# Side-chain recognition between a minibinder and a NUDIX domain-containing protein

The target was a NUDIX domain-containing protein from Eubacteriales.

Target sequence: MEPNIPSPVCRKDGVEIHAAVPKDITEAFSVIAVRENGAWLLVRHSARKTWELPGGHREPDETPLEAACRELYEETGALRFRLCACGCYSVTQGGQTSWGALFLAEAITRGPLPESEIAQVRAFAALPSALTYPTIQPVLHACAEKYLRGGALENAPLFRAPVRKGERP

Starting binder sequence: MSEKEKYMAKQLEIFFRDMNYLQMFMMEILYILERLAMSLGIPDSEEFKAKMKKLMKKFSEAMKVLDEIYEFLEKEYKKEFGK

A model of the two together, with the target as the first chain:
Amino acid sequence: MEPNIPSPVCRKDGVEIHAAVPKDITEAFSVIAVRENGAWLLVRHSARKTWELPGGHREPDETPLEAACRELYEETGALRFRLCACGCYSVTQGGQTSWGALFLAEAITRGPLPESEIAQVRAFAALPSALTYPTIQPVLHACAEKYLRGGALENAPLFRAPVRKGERP
Amino acid sequence: MSEKEKYMAKQLEIFFRDMNYLQMFMMEILYILERLAMSLGIPDSEEFKAKMKKLMKKFSEAMKVLDEIYEFLEKEYKKEFGK
């Protein structure tokens, strides 16, 4: 039943990077690899001692892009940021496959952390060893690093938080 | 707050929102353009990549000016109404 899934760009440890989702799939998560001043911003959930890339579940009536903008602000306090899409990823565990959208961002300006489940935001030169998702997030981060080295953030669209969902001109 | 102040505050809010929508729409255009290049069998064309890079540079420059106009108008609004 596999033949209709597009070939992945990269595959490692049950994690696949793809250019696009299969037809009729919308990513359930948005994950953002965030640069600030030449380092990576990671977040620590108040219930955990480990670090993770900013991101979370897409809310009803959000696009993956809208979710990325919301999560980026909510989890890091970013007020001005550049954002570009880095494709999508799939994770297969226990015979179930979930899909996420991957983004690369540059935080230009951050304000205070909004009220959320995030206890701390911290800058790292490289991924720390204590990751919440140690088989998934290095693959995502490596993909985002390829986009970074390819210049994807140069002149990428620039947003100002709050980025509101659903209200178009 | 006067009706004039309320009206101008609303216009500034709309402007702020619409600047973000321009960014979102540009991302959708970039996505569509990449898909078209893939369908045409030329996603790695140097000419295509150069044009895409030029597009992003020009858009970024225009949006920077728009951002400066927003900040100027917001400053004038605050000055007019003692904010």

All structures and effects on binding described here were computed, and none was measured.

## 1. Candidate E71D

Glu71, in the binder's second helix, formed a salt bridge with the target's Arg160. Shortening it to aspartate was computed to be highly favorable, and this candidate became the template, the design on which further mutations were made. Asp71 kept that bridge and added another to the target's Arg80, probably because the shorter side chain held its charge within reach of both arginines.

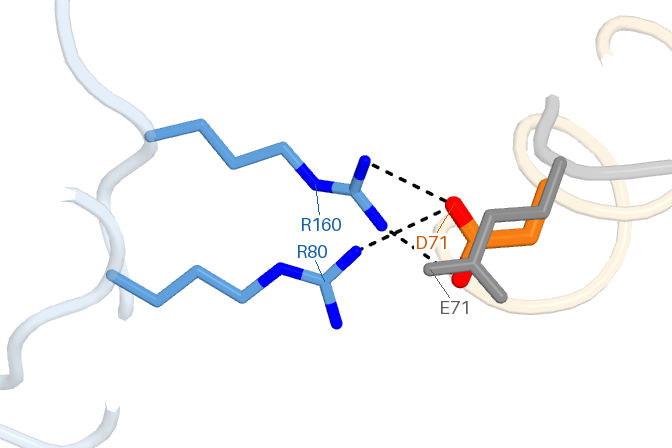
E71D beside the target's Arg80 and Arg160, with the old side chain gray, the new one orange and target residues blue. Throughout, dashed lines are the polar contacts of just the one model drawn; the text follows the consensus of the predictions, so the two can differ.

## 2. Candidate N20R/K53H/K57E

Asn20, in the binder's first helix, lay against the target's Phe159 and Val163 and hydrogen-bonded to the Arg160 backbone. In the second helix, Lys57 grazed the target's Asn155, while Lys53 made no lasting contact. The candidate was predicted to bind far worse and was discarded. It had no reliable docked position. A long, cationic arginine may fit poorly where a compact amide met the backbone, although the three mutations were not separated.

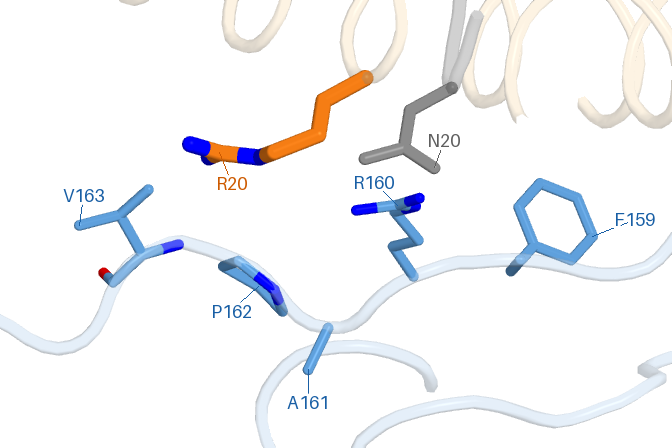
N20R with target residues Phe159 through Val163.

## 3. Candidate M27I

The binder's Met27 rested in a largely hydrophobic patch formed by the target's Leu65, Leu83, Cys84, Pro157 and Phe159. With isoleucine here, the design was expected to be a much weaker binder, so methionine stayed. The complex could not be modelled with confidence. Hydrophobicity alone seemed insufficient: isoleucine branches near the backbone and lacks methionine's flexible reach.

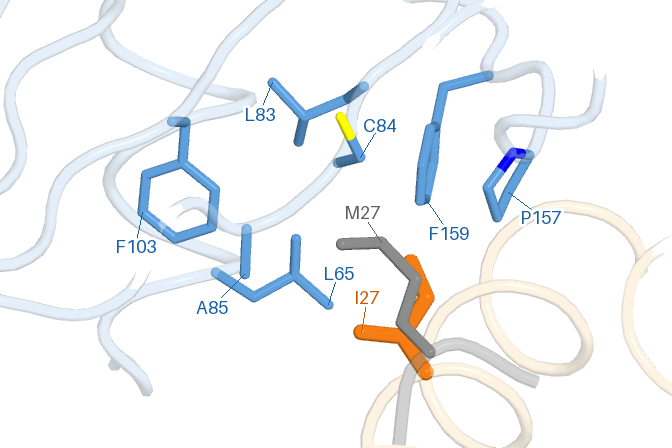
M27I among target residues including Leu65, Cys84, Pro157 and Phe159.

## 4. Candidate M24A/E34L/D67N

The binder's Met24 touched the target's Leu65, Glu66 and Phe159, and its Asp67 paired with the target's Arg160. Glu34 had no steady partner. The combination was computed to be strongly unfavorable and was dropped. No dependable binding mode emerged. Alanine removed nonpolar bulk and asparagine removed a complementary charge, and either loss could have mattered.

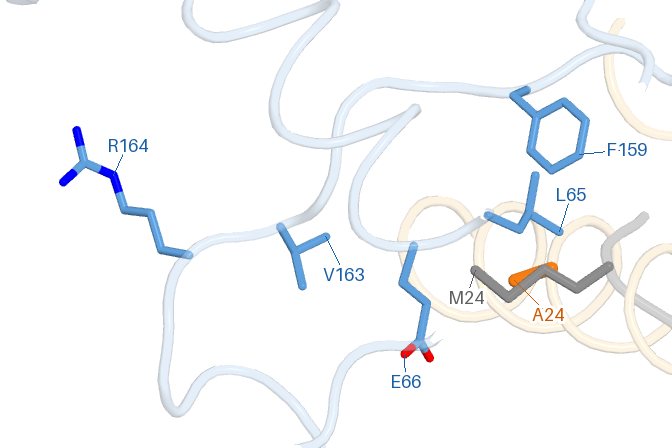
M24A near target residues including Leu65, Glu66 and Phe159.

## 5. Candidate L40M

Leu40, in the binder's first helix, had no persistent contact with the target. Methionine left predicted binding essentially unchanged and was not adopted. It too stayed clear of the target, consistent with a neutral exchange outside the interface.

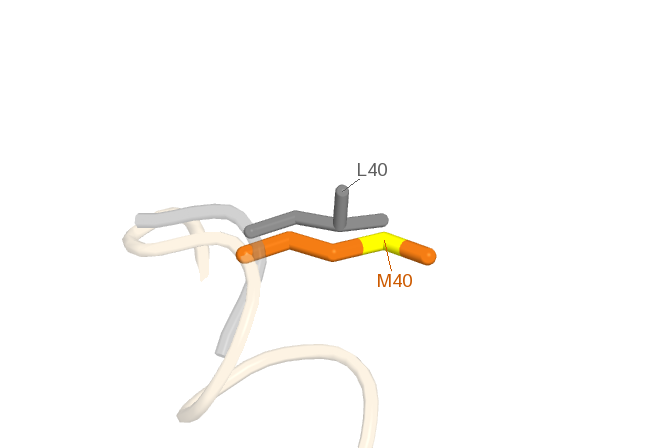
L40M, with no target residue close enough to be drawn.

## 6. Candidate R17E/Q23F/D71W

The binder's Gln23 lay along the target's Pro157, Leu158 and Phe159, hydrogen-bonding to the Leu158 backbone. Asp71 bridged the target's Arg80 and Arg160, whereas Arg17 had no regular contact. Predicted to bind much worse, this candidate was set aside. Its placement on the target was uncertain. The aromatic replacements could supply neither glutamine's amide nor aspartate's charge, a plausible cost that could not be assigned to any one mutation.

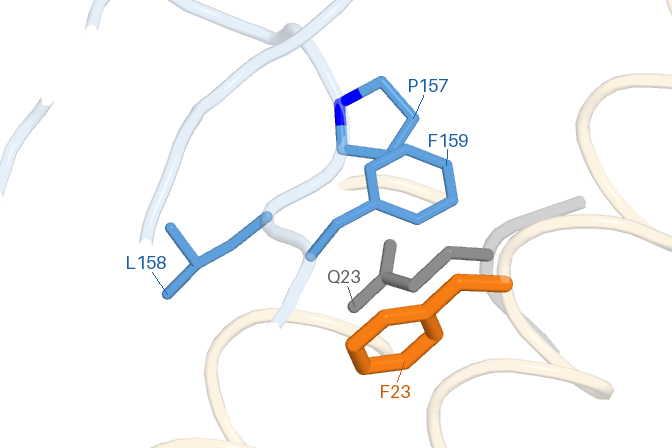
Q23F beside the target's Pro157, Leu158 and Phe159.

## 7. Candidate Y70E

Tyr70, in the binder's second helix, leaned against the target's Arg160. Glutamate was computed to be very unfavorable, and tyrosine was retained. The model found no convincing complex. Although an acid might seem a natural partner for arginine, the binder's Asp67 and Asp71 already filled that role. Another may have crowded like charges together while sacrificing the ring's packing surface.

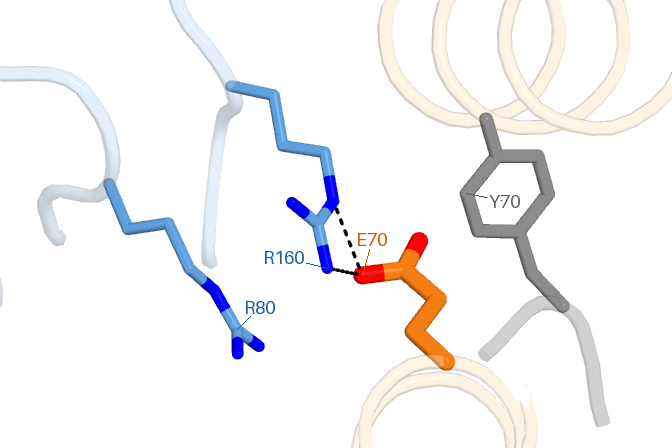
Y70E near the target's Arg80 and Arg160.

## 8. Candidate Y21F

In the template, the binder's Tyr21 only brushed the target's Arg164 and Glu167. The phenylalanine variant was expected to be a far weaker binder and was not kept. It gave no trustworthy docking arrangement. The missing hydroxyl may have suited this polar stretch of the target, but such light contacts did not explain so large an effect.

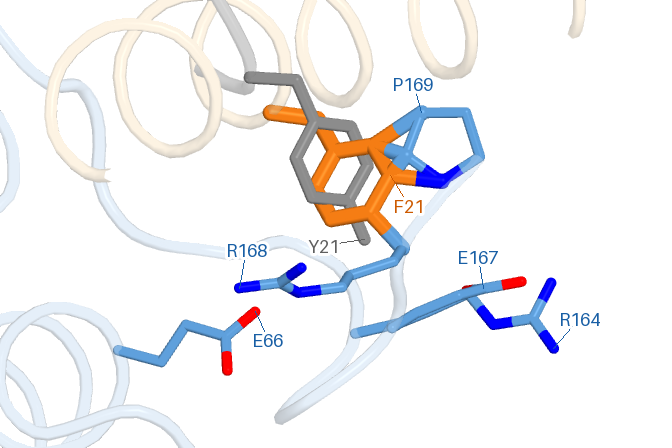
Y21F with target residues including Arg164, Glu167, Arg168 and Pro169.

## 9. Candidate E13A/F16L/E46D

The binder's Glu13 formed a salt bridge with the target's Arg164, and Phe16 covered the target's Arg160, Ala161 and Pro162. Glu46 made no stable contact. Together the mutations were predicted to make binding far worse, and the template stood. The binder could not be placed reliably. Losing a charge pair, a flat aromatic face or both may have been responsible.

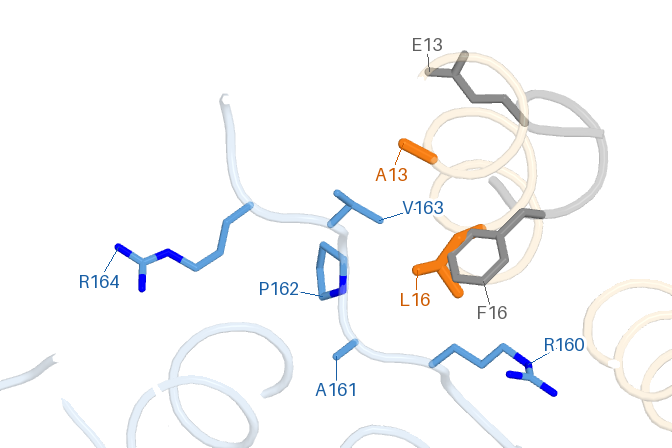
F16L and E13A beside target residues Arg160 through Arg164.

## 10. Candidate F16Y/A50L/Y70F

The binder's Phe16 and Tyr70 both met the target's Arg160, with Phe16 also reaching Ala161 and Pro162. Ala50 had no consistent contact. This set was computed to be highly unfavorable and was abandoned. No well-defined complex resulted. Both rings survived, so the placement of a hydroxyl may have mattered, though the larger leucine could instead have disturbed the binder's own packing.

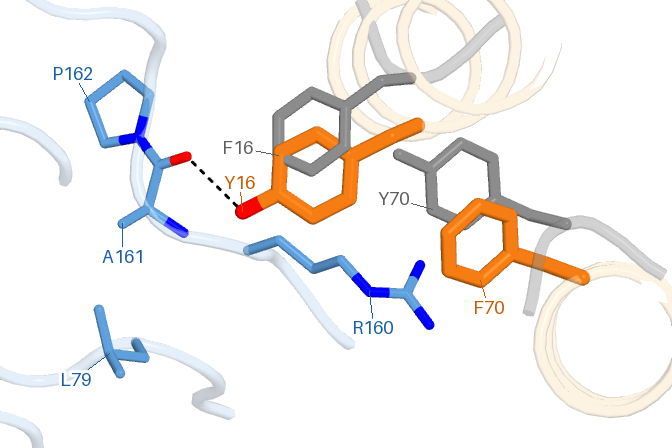
F16Y and Y70F near the target's Leu79, Arg160, Ala161 and Pro162.

## 11. Candidate D18S

Asp18, in the binder's first helix, had no steady partner on the target. With serine, the design was predicted to bind much worse, and the mutation was rejected. The docking became uncertain, a result the contacts did not account for.

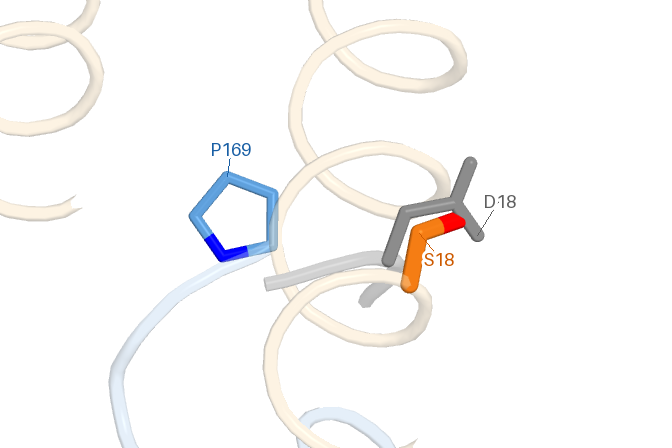
D18S near the target's Pro169.

## 12. Candidate D18N

The same binder aspartate, without a lasting target contact, was changed to the similarly sized asparagine. This candidate was also expected to be a much weaker binder, so Asp18 remained. Again no reliable complex formed. Both replacements removed the negative charge, suggesting that it helped indirectly, perhaps through attraction to the target's arginine-rich tail.

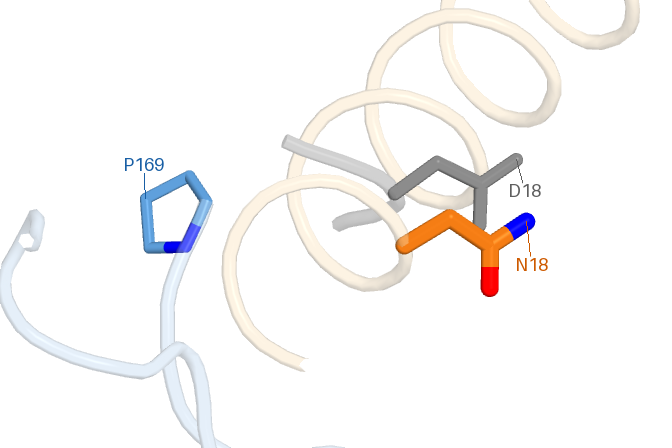
D18N near the target's Pro169.

## 13. Candidate M19Q/M38V/V65P

The binder's Met19 and Met38 made glancing contact with the target's Arg160 and Ala19, respectively, while its Val65 had no steady contact. The candidate was predicted to bind better and became the template, carrying all three mutations forward with E71D.

Gln19 still skimmed Arg160, and neither Val38 nor Pro65 engaged the target. Elsewhere, the binder's Asp67 gained a backbone hydrogen bond to Arg160, while Asp71 lost its bridge to Arg80. Proline often bends a helix and might have repositioned these acids, but no mutation could be credited alone.

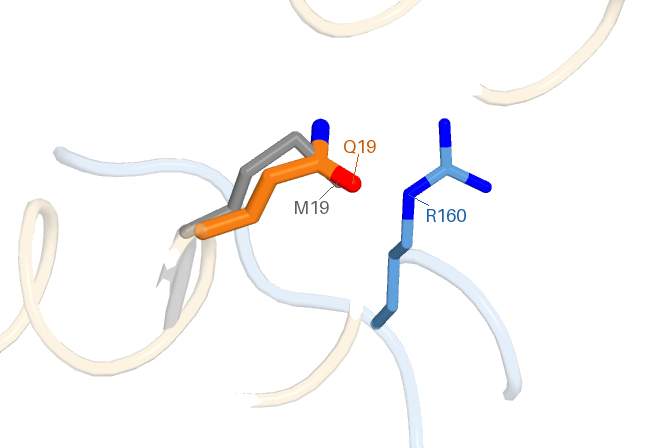
M19Q beside the target's Arg160.

## 14. Candidate L40M

The binder's Leu40, still without a steady target contact, was replaced in the new template. Methionine was again computed to be about neutral and was not retained. It gained no contact, which probably explained the indifference.

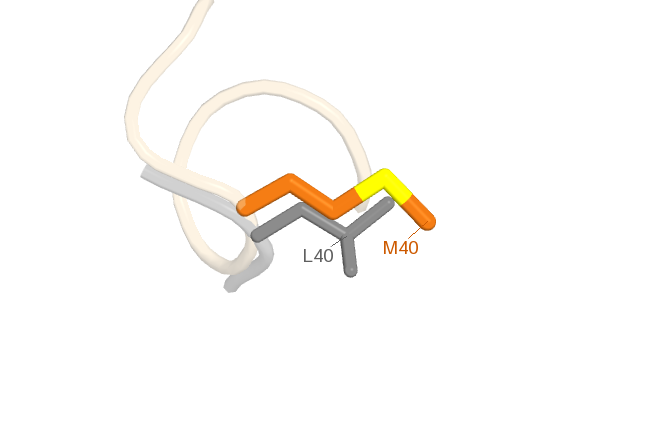
L40M, with no target residue near enough to appear.

## 15. Candidate Y21K

The binder's Tyr21 now rested on the target's Arg168 and Pro169. Lysine was computed to be strongly unfavorable, and the template was kept.

Lys21 found no stable partner, and the binder shifted. Its Met24 reached the target's Cys69, and its Glu28 packed against and hydrogen-bonded to the target's Thr63. Meanwhile, binder residues Phe16, Asn20 and Gln23 lost their packing on Pro162, Phe159 and Leu158, respectively. Given the earlier phenylalanine result, this site seemed to favor both ring and hydroxyl, and nearby arginines may also have repelled lysine.

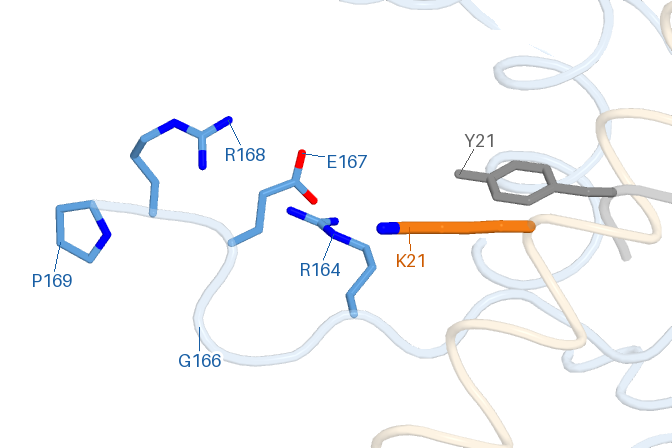
Y21K with target residues including Arg164, Arg168 and Pro169.

## 16. Candidate E34K

Glu34, in the binder's first helix, had no regular contact with the target. The charge reversal was expected to give a weaker binder and was not carried forward. Lys34 made no steady contact either, but the binder's Met56 lost its packing on the target's Ala156. The effect was presumably indirect, and the contacts left its cause unclear.

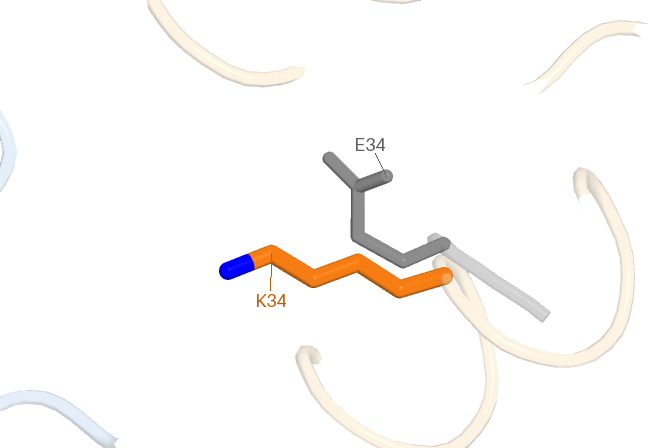
E34K, with no target residue close enough to be shown.

## 17. Candidate D44E

Asp44, in the loop between the binder's helices, had no lasting target contact. The glutamate variant was predicted to bind about as well as the template, which stayed in place. The longer side chain reached the target's Pro6, but this peripheral contact apparently added little.

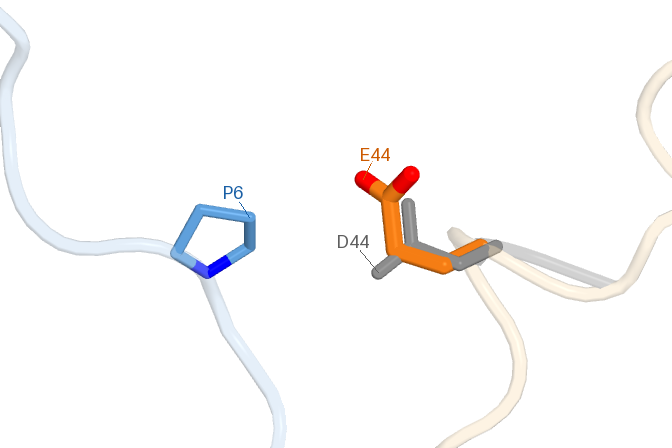
D44E beside the target's Pro6.

## What the predictions favor at this target

The best design was candidate 13, carrying M19Q/M38V/V65P/E71D. It had a confidently modelled interface and was predicted to bind far better than the starting binder.

Final binder sequence: MSEKEKYMAKQLEIFFRDQNYLQMFMMEILYILERLAVSLGIPDSEEFKAKMKKLMKKFSEAMKPLDEIYDFLEKEYKKEFGK

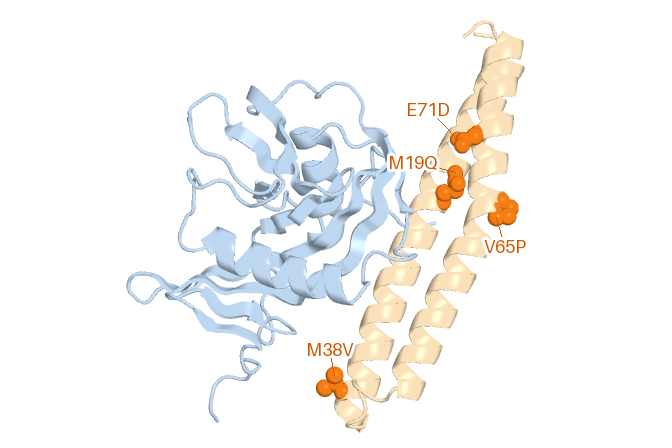
The final complex, with the target pale blue, the binder pale orange and side chains that differ from the start as orange spheres.

The predictions favored a binder that followed the target's C-terminal segment from Asn155 to Pro169. At the center, the binder's flexible Met24 and Met27 covered the hydrophobic patch around the target's Leu65 and Phe159, with Met26 and Met56 against Pro157. The amides of binder Asn20 and Gln23 hydrogen-bonded to the backbone of the target's Arg160 and Leu158, and binder Ser60 to the target's Asn155.

Around the target's Arg160, the favored arrangement combined short acids, the binder's Asp67 and Asp71, with the rings of its Phe16 and Tyr70. Asp67 also paired with the target's Arg80. Farther along, the binder's Tyr21, Glu28 and Asp18 met the target's Arg168 and Pro169.

The predictions disfavored isoleucine at binder position 27, glutamate at 70, phenylalanine or lysine at 21, neutral replacements for Asp18 and lysine at 34. Changes at binder positions 16, 20, 23, 24 and 67 were tested only in combination, so the case for preserving them was less direct. Conservative mutations at 40 and 44 were tolerated but offered no predicted gain.